The binder covers a surface of small ribosomal subunit protein uS17 that is built mostly from beta strands. Isoleucine, valine and methionine side chains lie there alongside lysines, an arginine and a few other polar residues.

Target sequence: MREGKRKNMSNKKVLTGIVVDAKCDKTIKVMVSRMIMHKTYKKIVKKRKNYVVHDEHNQYKCGDVVKIQEHIPISATKRWIVI

Starting antibody Fv: VH: QVQLTESGPGLVAPSQSLSITCTVSGFSLTYYDIHWVRQPPGKGLEWLVVINSNGDKYYNSALKSRLSISKDNSKSQVFLKMNSLQTDDTAMYYCARLDAPDYWGQGTTLTVSS VL: DIELTQSPATLSVTPGDSVSLSCRASQSIEDELHWYQQKSHESPRLLIKYAKYLMSGIPSRFSGSGSGTDFTLSINSVETEDFGMYFCQQDRMYPYTFGGGTKLEIK

Computed backbone of the complex, before any changes:
Amino acid sequence: MREGKRKNMSNKKVLTGIVVDAKCDKTIKVMVSRMIMHKTYKKIVKKRKNYVVHDEHNQYKCGDVVKIQEHIPISATKRWIVI
Amino acid sequence: QVQLTESGPGLVAPSQSLSITCTVSGFSLTYYDIHWVRQPPGKGLEWLVVINSNGDKYYNSALKSRLSISKDNSKSQVFLKMNSLQTDDTAMYYCARLDAPDYWGQGTTLTVSS
Amino acid sequence: DIELTQSPATLSVTPGDSVSLSCRASQSIEDELHWYQQKSHESPRLLIKYAKYLMSGIPSRFSGSGSGTDFTLSINSVETEDFGMYFCQQDRMYPYTFGGGTKLEIK
Repeated sequence: MREGKRKNMSNKKVLTGIVVDAKCDKTIKVMVSRMIMHKTYKKIVKKRKNYVVHDEHNQYKCGDVVKIQEHIPISATKRWIVI
Repeated sequence: QVQLTESGPGLVAPSQSLSITCTVSGFSLTYYDIHWVRQPPGKGLEWLVVINSNGDKYYNSALKSRLSISKDNSKSQVFLKMNSLQTDDTAMYYCARLDAPDYWGQGTTLTVSS
Repeated sequence: DIELTQSPATLSVTPGDSVSLSCRASQSIEDELHWYQQKSHESPRLLIKYAKYLMSGIPSRFSGSGSGTDFTLSINSVETEDFGMYFCQQDRMYPYTFGGGTKLEIK
């Protein structure tokens, strides 16, 4: 995760995730995960976040692995595009 | 294309140490985690260790005292070491990206025998 | 550590049958359960990620369901190329773990 993102001074984040919902027009949900220390379990666990992502051409489906980039809001909830 | 290839000694005596190298191509070790998984003959898969893209390492609890892992990002190589080998360490050893999509090497066989 | 228990250990079927394979986790892993196929003398191959998402190139006769602790891999109308071993795997937390496997074999 550090390479190209965390040490870069870029103001546009790029993440990799899996499409978990593609039912809406031009909109997909992409799940991105990371490993964190869980305070309660005192173990390294996976945390996930779903991103609402613009898919202009409806070209992605559930199970697809995609890269997403931070973008000026396209709608109230869509701040990411598929790239 | 993405490829992972394991190379190791094949046959070692009990109590000796194992070194296996995973050589990768088609991607950078600075962006992907590499896992080691073994499979004894006719048996299931056992996860051993991961080295994350940032260099953090996490080990199988039962094997932690005998395992070490390192990598050289510039050479695209990941190194697994295991000490104090026993006959029940006989297995196929894989390096893999356990992502979607997944990528596995073809595996390298280790036989521990006197 | 999270233990994954697969059942049955062996499933003998005729091509054309539909089957279900079970994986049970010792604690909740949400949907962080993944299914692999392994044919004789081959490396494992990911079939299903996050309990239900079918990987590209995997036939639609495969499907997955479940969350929490109980998960199922289903194969509608088994074909001859489907015979082999099936493993579930969790990545909810380190260490990652695999189930013991289910062997799908011809009756």

HC and LC denote the binder's heavy and light chains, and numbering runs sequentially along each chain, without an antibody numbering scheme. Nothing here is measured: the structures are predicted, and every outcome is inferred from them. Each design is compared with the parent sequence, meaning the best one so far.

Problem: What follows from swapping R to L at position 92, in LC CDR3?

Solution: Predicted binding is about the same, and the parent sequence stays. Neither version is placed reliably on the target, so the lost positive charge cannot be tied to any contact.

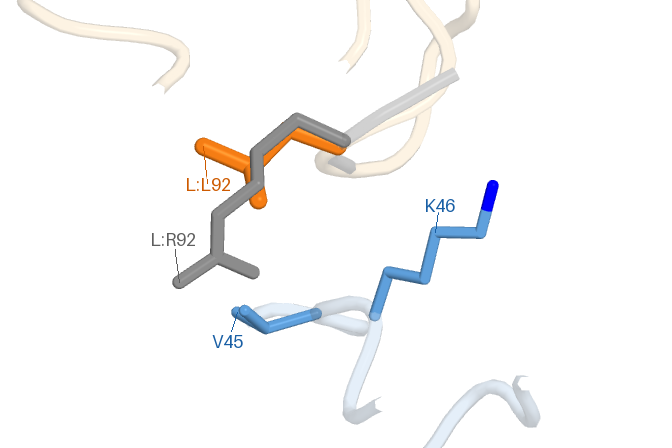
LC R to L at position 92 is shown with target V45 and K46, with the old side chain gray, the new one orange and target residues blue. These views use one predicted model apiece and draw its polar contacts as dashes; the description keeps to bonds found in a majority of the models.

Problem: Next door in the same LC loop, how does M to S at position 93 fare?

Solution: The swap is expected to reduce affinity and is dropped. Serine offers much less nonpolar surface than methionine, which may matter, but the docking is uncertain for both sequences.

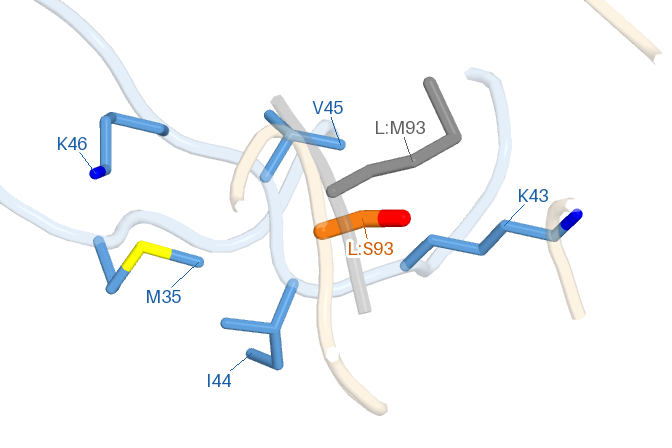
LC M to S at position 93 appears with target M35 and K43 through K46.

Problem: Two LC swaps come together, Y to Q at position 50 in CDR2 and D to Y at position 91 in CDR3. What is their effect?

Solution: Predicted binding is reduced, and neither is kept. One site loses a ring while the other trades a negative charge for one. With no trustworthy pose and two changes at once, the cause stays open.

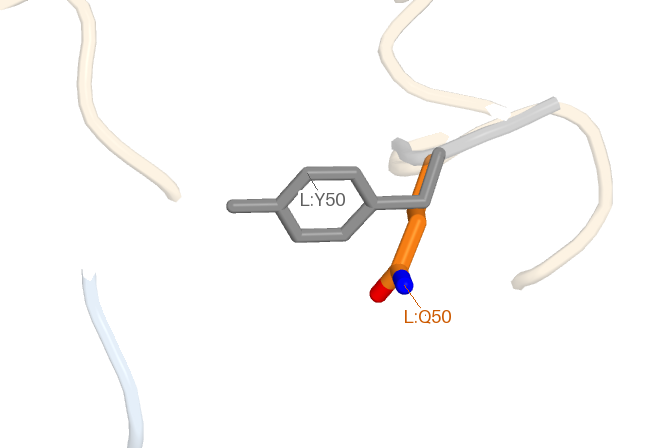
LC Y to Q at position 50 is shown with the old binder overlaid on the new pose and no target residue near enough to draw.

Problem: What does Y to W at position 94 do in LC CDR3?

Solution: It lowers predicted affinity, so tyrosine stays. Tryptophan is bulkier and lacks the hydroxyl, but the modelled complexes are too uncertain to show whether either difference matters.

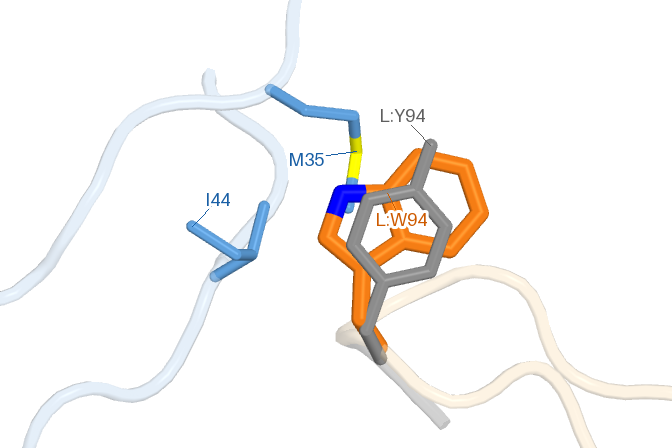
Target M35 and I44 accompany LC Y to W at position 94.

Problem: How does the LC respond to R to W at position 92?

Solution: Expected affinity falls, and the design is set aside. Leucine removes the same charge with no clear effect, so the ring's bulk or shape may be responsible, though no dependable pose supports this.

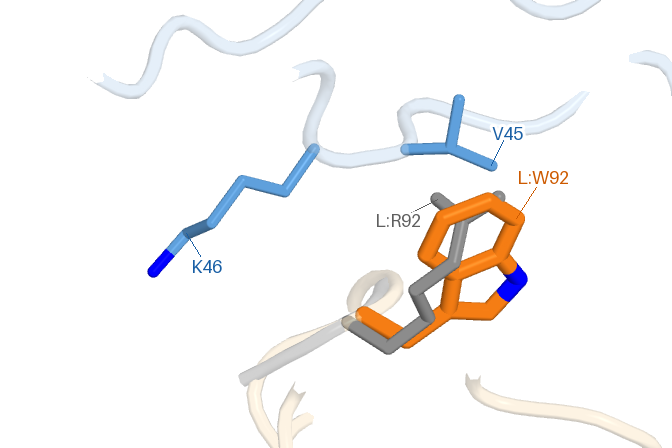
LC R to W at position 92 is drawn with target V45 and K46.

Problem: In HC CDR1, what comes of T to H at position 30 with Y to I at position 31?

Solution: Predicted binding is essentially unchanged, and the parent sequence stands. The binder still has no settled placement, so it is unclear whether these side chains meet the target.

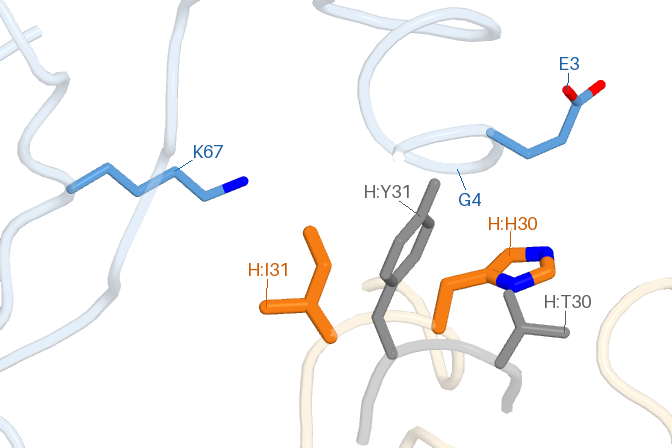
HC T to H at position 30 and Y to I at position 31 appear with target E3, G4 and K67.

Problem: A design combines Y to L at position 58 in HC CDR2 with K to Y at position 49 in the LC framework. How does it compare?

Solution: The pair is expected to reduce affinity and is discarded. Docking remains unreliable, and neither swap is tested alone, so neither can be singled out.

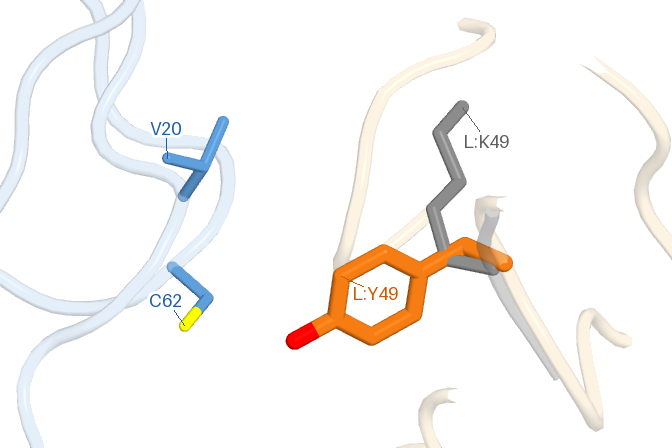
LC K to Y at position 49 is shown with target V20 and C62, with the old binder overlaid on the new pose.

Problem: What happens with E to V at position 32, in LC CDR1?

Solution: Predicted binding is improved, and this design becomes the parent sequence. A well-defined pose emerges, with LC V32 resting against target K46. Glutamate might seem the natural partner for lysine, but lysine's charge sits at the end of a long hydrocarbon stem, and valine plausibly suits that stem.

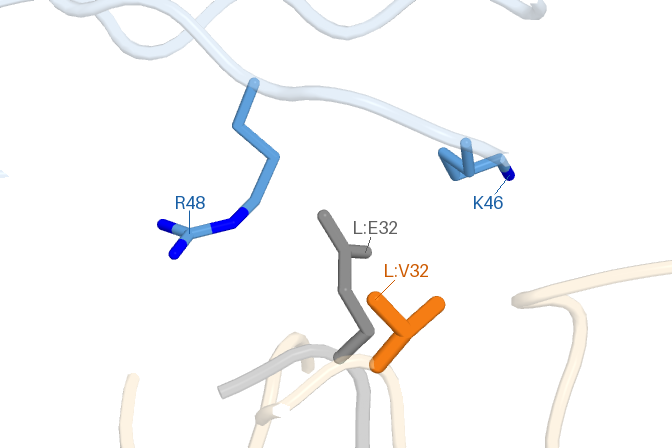
LC E to V at position 32 is drawn with target K46 and R48.

Problem: With LC V32 in place, what is the effect of Y to K at position 50 in LC CDR2?

Solution: Predicted binding is sharply reduced, so tyrosine is retained. In the parent sequence, LC Y50 lies against target I18, M31, K46 and R48 and hydrogen bonds to target S33. With lysine, the binder loses its reliable placement. Removing a broad ring and bringing positive charge toward two basic residues probably both contribute.

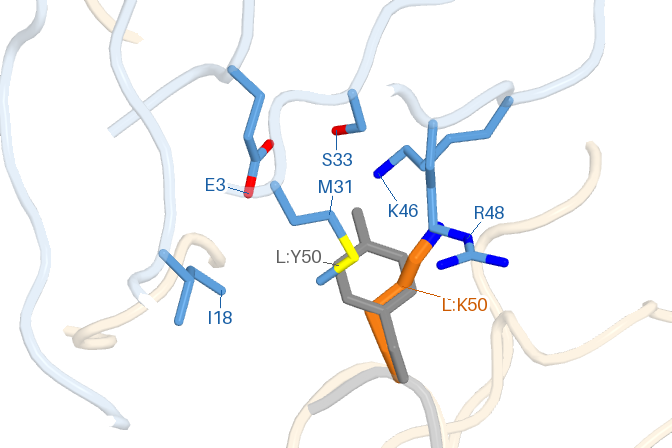
LC Y to K at position 50 is overlaid on the earlier pose, among target residues including I18, M31, S33, K46 and R48.

Problem: How does A to N at position 100 in HC CDR3 fare?

Solution: Expected affinity hardly moves, and the swap is not adopted. Alanine touches target I18, while asparagine reaches both I18 and V65. Elsewhere, LC S56 gains a hydrogen bond to target K61. The cost of placing a polar amide against nonpolar side chains may offset the added contacts.

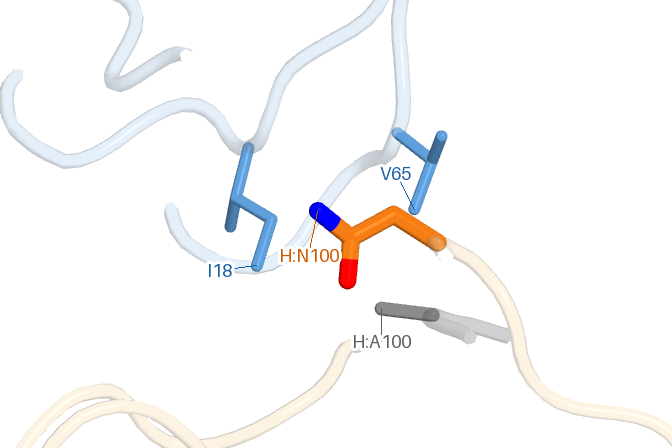
HC A to N at position 100 appears with target I18 and V65.

Problem: What results from Y to I at position 53, in LC CDR2?

Solution: This swap is expected to enhance affinity and joins the parent sequence. Tyrosine contacts target V20 and M31, whereas isoleucine keeps only V20. Meanwhile LC E30 gains a salt bridge to target R48, and LC R92 is no longer close to the like charge of target K47. The smaller side chain may let the binder settle into a better electrostatic fit.

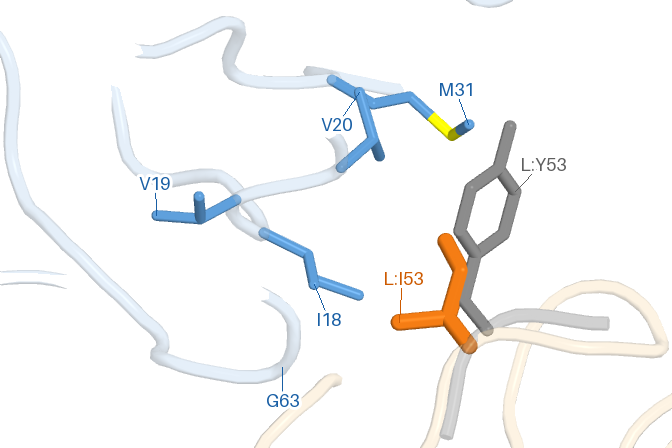
LC Y to I at position 53 is shown with target I18, V19, V20, M31 and G63.

Problem: What if P to I at position 101 in HC CDR3 accompanies Y to D at position 50 in the LC?

Solution: Predicted binding is reduced, and both are left behind. HC I101 meets target V65 just as proline does. LC D50 keeps target M31 and forms a salt bridge with R48, but gives up I18, K46 and the hydrogen bond to S33. HC A100 also shifts from target I18 to V65, and LC K49 comes near the positive target K46. A salt bridge seems a poor exchange for the ring, although the paired swaps prevent firm blame.

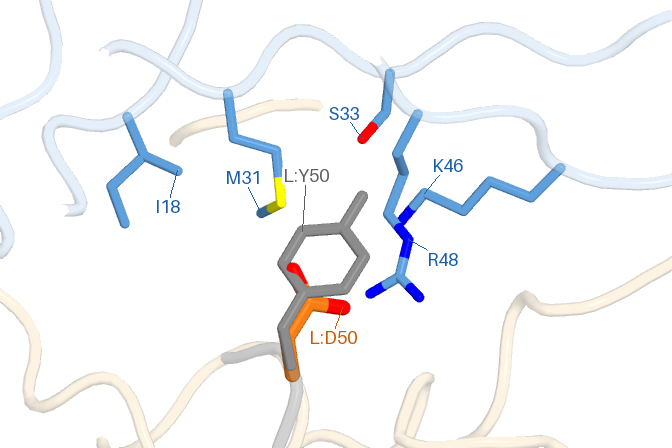
Target I18, M31, S33, K46 and R48 are drawn around LC Y to D at position 50.

Problem: In LC CDR3, how does Y to R at position 94 turn out?

Solution: Modelled affinity drops, so the parent sequence stays. Both residues contact target M35 and I44 and make a backbone hydrogen bond with I44. New hydrogen bonds even link LC Y50 to target K46 and LC S56 to the backbone of target G63, so the contacts do not explain the loss. Since tryptophan also fares worse in the starting sequence, tyrosine's particular shape may matter.

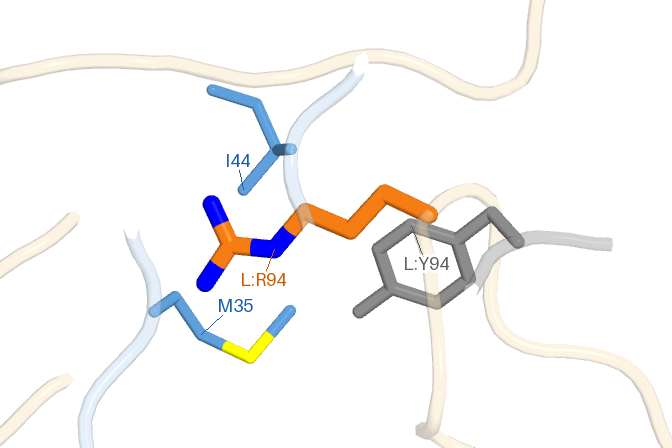
LC Y to R at position 94 appears with target M35 and I44.

Problem: On a parent sequence carrying LC V32 and I53, what does LC R to L at position 92 do?

Solution: Here predicted binding is improved, and leucine is carried forward. Either residue forms a main-chain hydrogen bond with the backbone of target K46, so that contact does not account for the gain. Shedding positive charge beside a basic strand may help, but perhaps only once the binder is well seated, since neither leucine nor tryptophan helps the starting sequence.

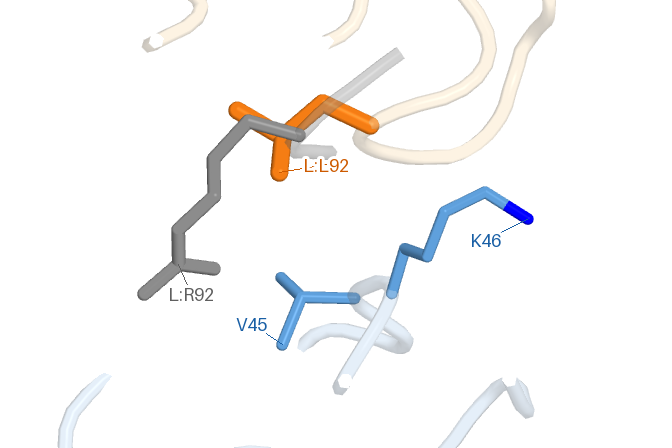
Target V45 and K46 are shown beside LC R to L at position 92.

Problem: With LC I53 and L92 now present, what comes of HC A to N at position 100?

Solution: It is expected to reduce affinity, and the design is rejected. Alanine's contact with target I18 disappears, and asparagine only grazes target T16, G17 and V65. Unlike in its earlier, neutral appearance, the amide seems to find little to replace what alanine provides.

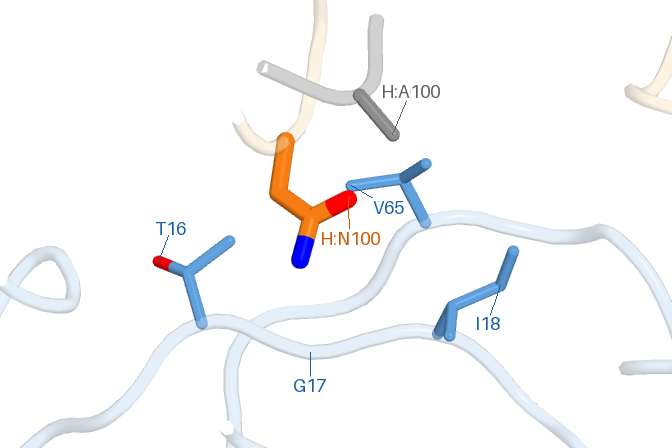
HC A to N at position 100 is drawn with target T16, G17, I18 and V65.

Problem: How do A to N at position 100 and P to R at position 101 behave together in the HC?

Solution: The pair is expected to enhance affinity, and both enter the parent sequence. HC N100 gives up alanine's contact with target I18, lies against G17 and V65, and hydrogen bonds to the backbone of T16. HC R101 keeps proline's contact with target V65. Elsewhere, LC Y94 recovers a backbone hydrogen bond with target I44, while LC Y50 loses its bond to target S33.

Asparagine alone is unfavorable on the same parent sequence, so the second swap makes the difference, perhaps because removing proline frees the loop to position the amide. Whether arginine would help without asparagine is untested.

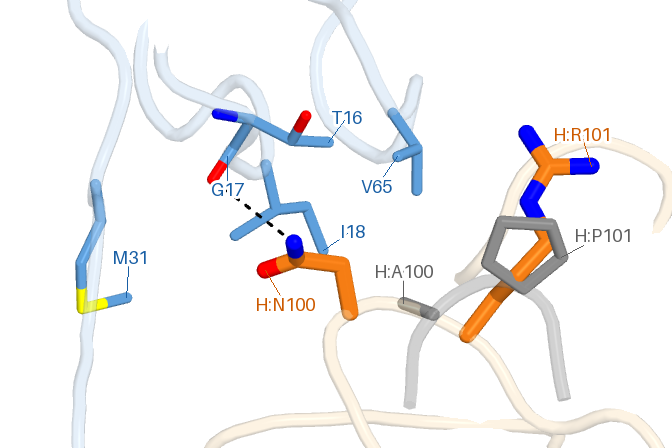
HC A to N at position 100 and P to R at position 101 appear with target T16, G17, I18, M31 and V65.

Problem: What is the effect of Y to F at position 96, in LC CDR3?

Solution: Predicted binding stays roughly level, and tyrosine remains. It only brushes target M35, whereas phenylalanine makes fuller contact. Either the hydroxyl and the closer packing both matter little, or their effects cancel.

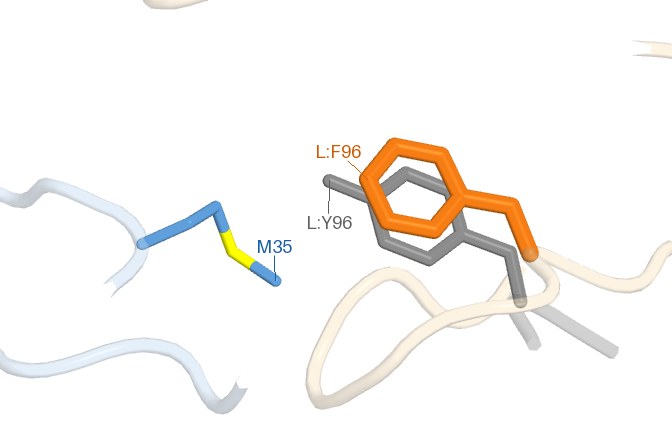
LC Y to F at position 96 is shown with target M35.

The best design overall carries LC V32, I53 and L92 with HC N100 and R101. Its predicted binding is greatly improved over the start, and its interface is modelled with confidence.

Final sequence: VH: QVQLTESGPGLVAPSQSLSITCTVSGFSLTYYDIHWVRQPPGKGLEWLVVINSNGDKYYNSALKSRLSISKDNSKSQVFLKMNSLQTDDTAMYYCARLDNRDYWGQGTTLTVSS VL: DIELTQSPATLSVTPGDSVSLSCRASQSIEDVLHWYQQKSHESPRLLIKYAKILMSGIPSRFSGSGSGTDFTLSINSVETEDFGMYFCQQDLMYPYTFGGGTKLEIK

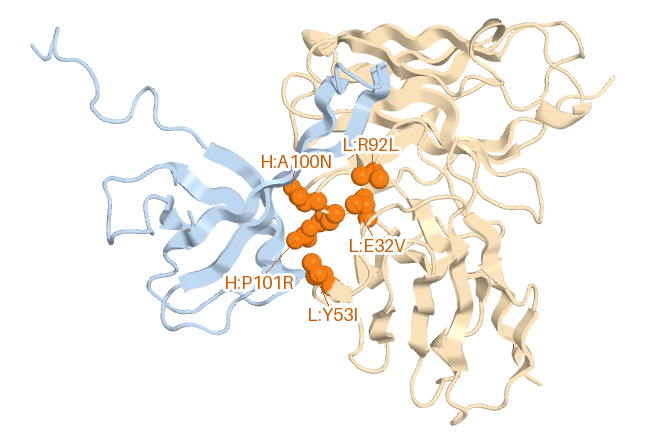
The whole final complex shows the target in pale blue, the binder in pale orange and the side chains that differ from the start as orange spheres.

Against this target, the predictions favor an interface carried mainly by the LC. Target K46 and R48 call for both packing and well-placed acids: tyrosine at LC 50 lies against both, a small nonpolar residue at LC 32 meets K46, LC D91 pairs with K46, and LC E30 and D31 pair with R48.

Along the target strand from I44 to K46, LC 92 and 94 supply backbone hydrogen bonds. The preferred side chains are leucine at LC 92, methionine at LC 93 against target V45, and tyrosine at LC 94 against target M35 and I44, with HC Y58 also covering I44. On the neighboring nonpolar surface, isoleucine at LC 53 suits target V20, LC K49 and M55 cover target I18, and LC S56 adds a hydrogen bond to target D64. Near target T16 and V65, asparagine at HC 100 is favored only alongside arginine at HC 101.

The predictions argue most strongly against lysine at LC 50, and no design lacking tyrosine there fares well. They also disfavor glutamate at LC 32, tryptophan at LC 92, serine at LC 93, and tryptophan or arginine at LC 94. Several of these preferences come from a single background, and a swap can behave differently once the residues around it change.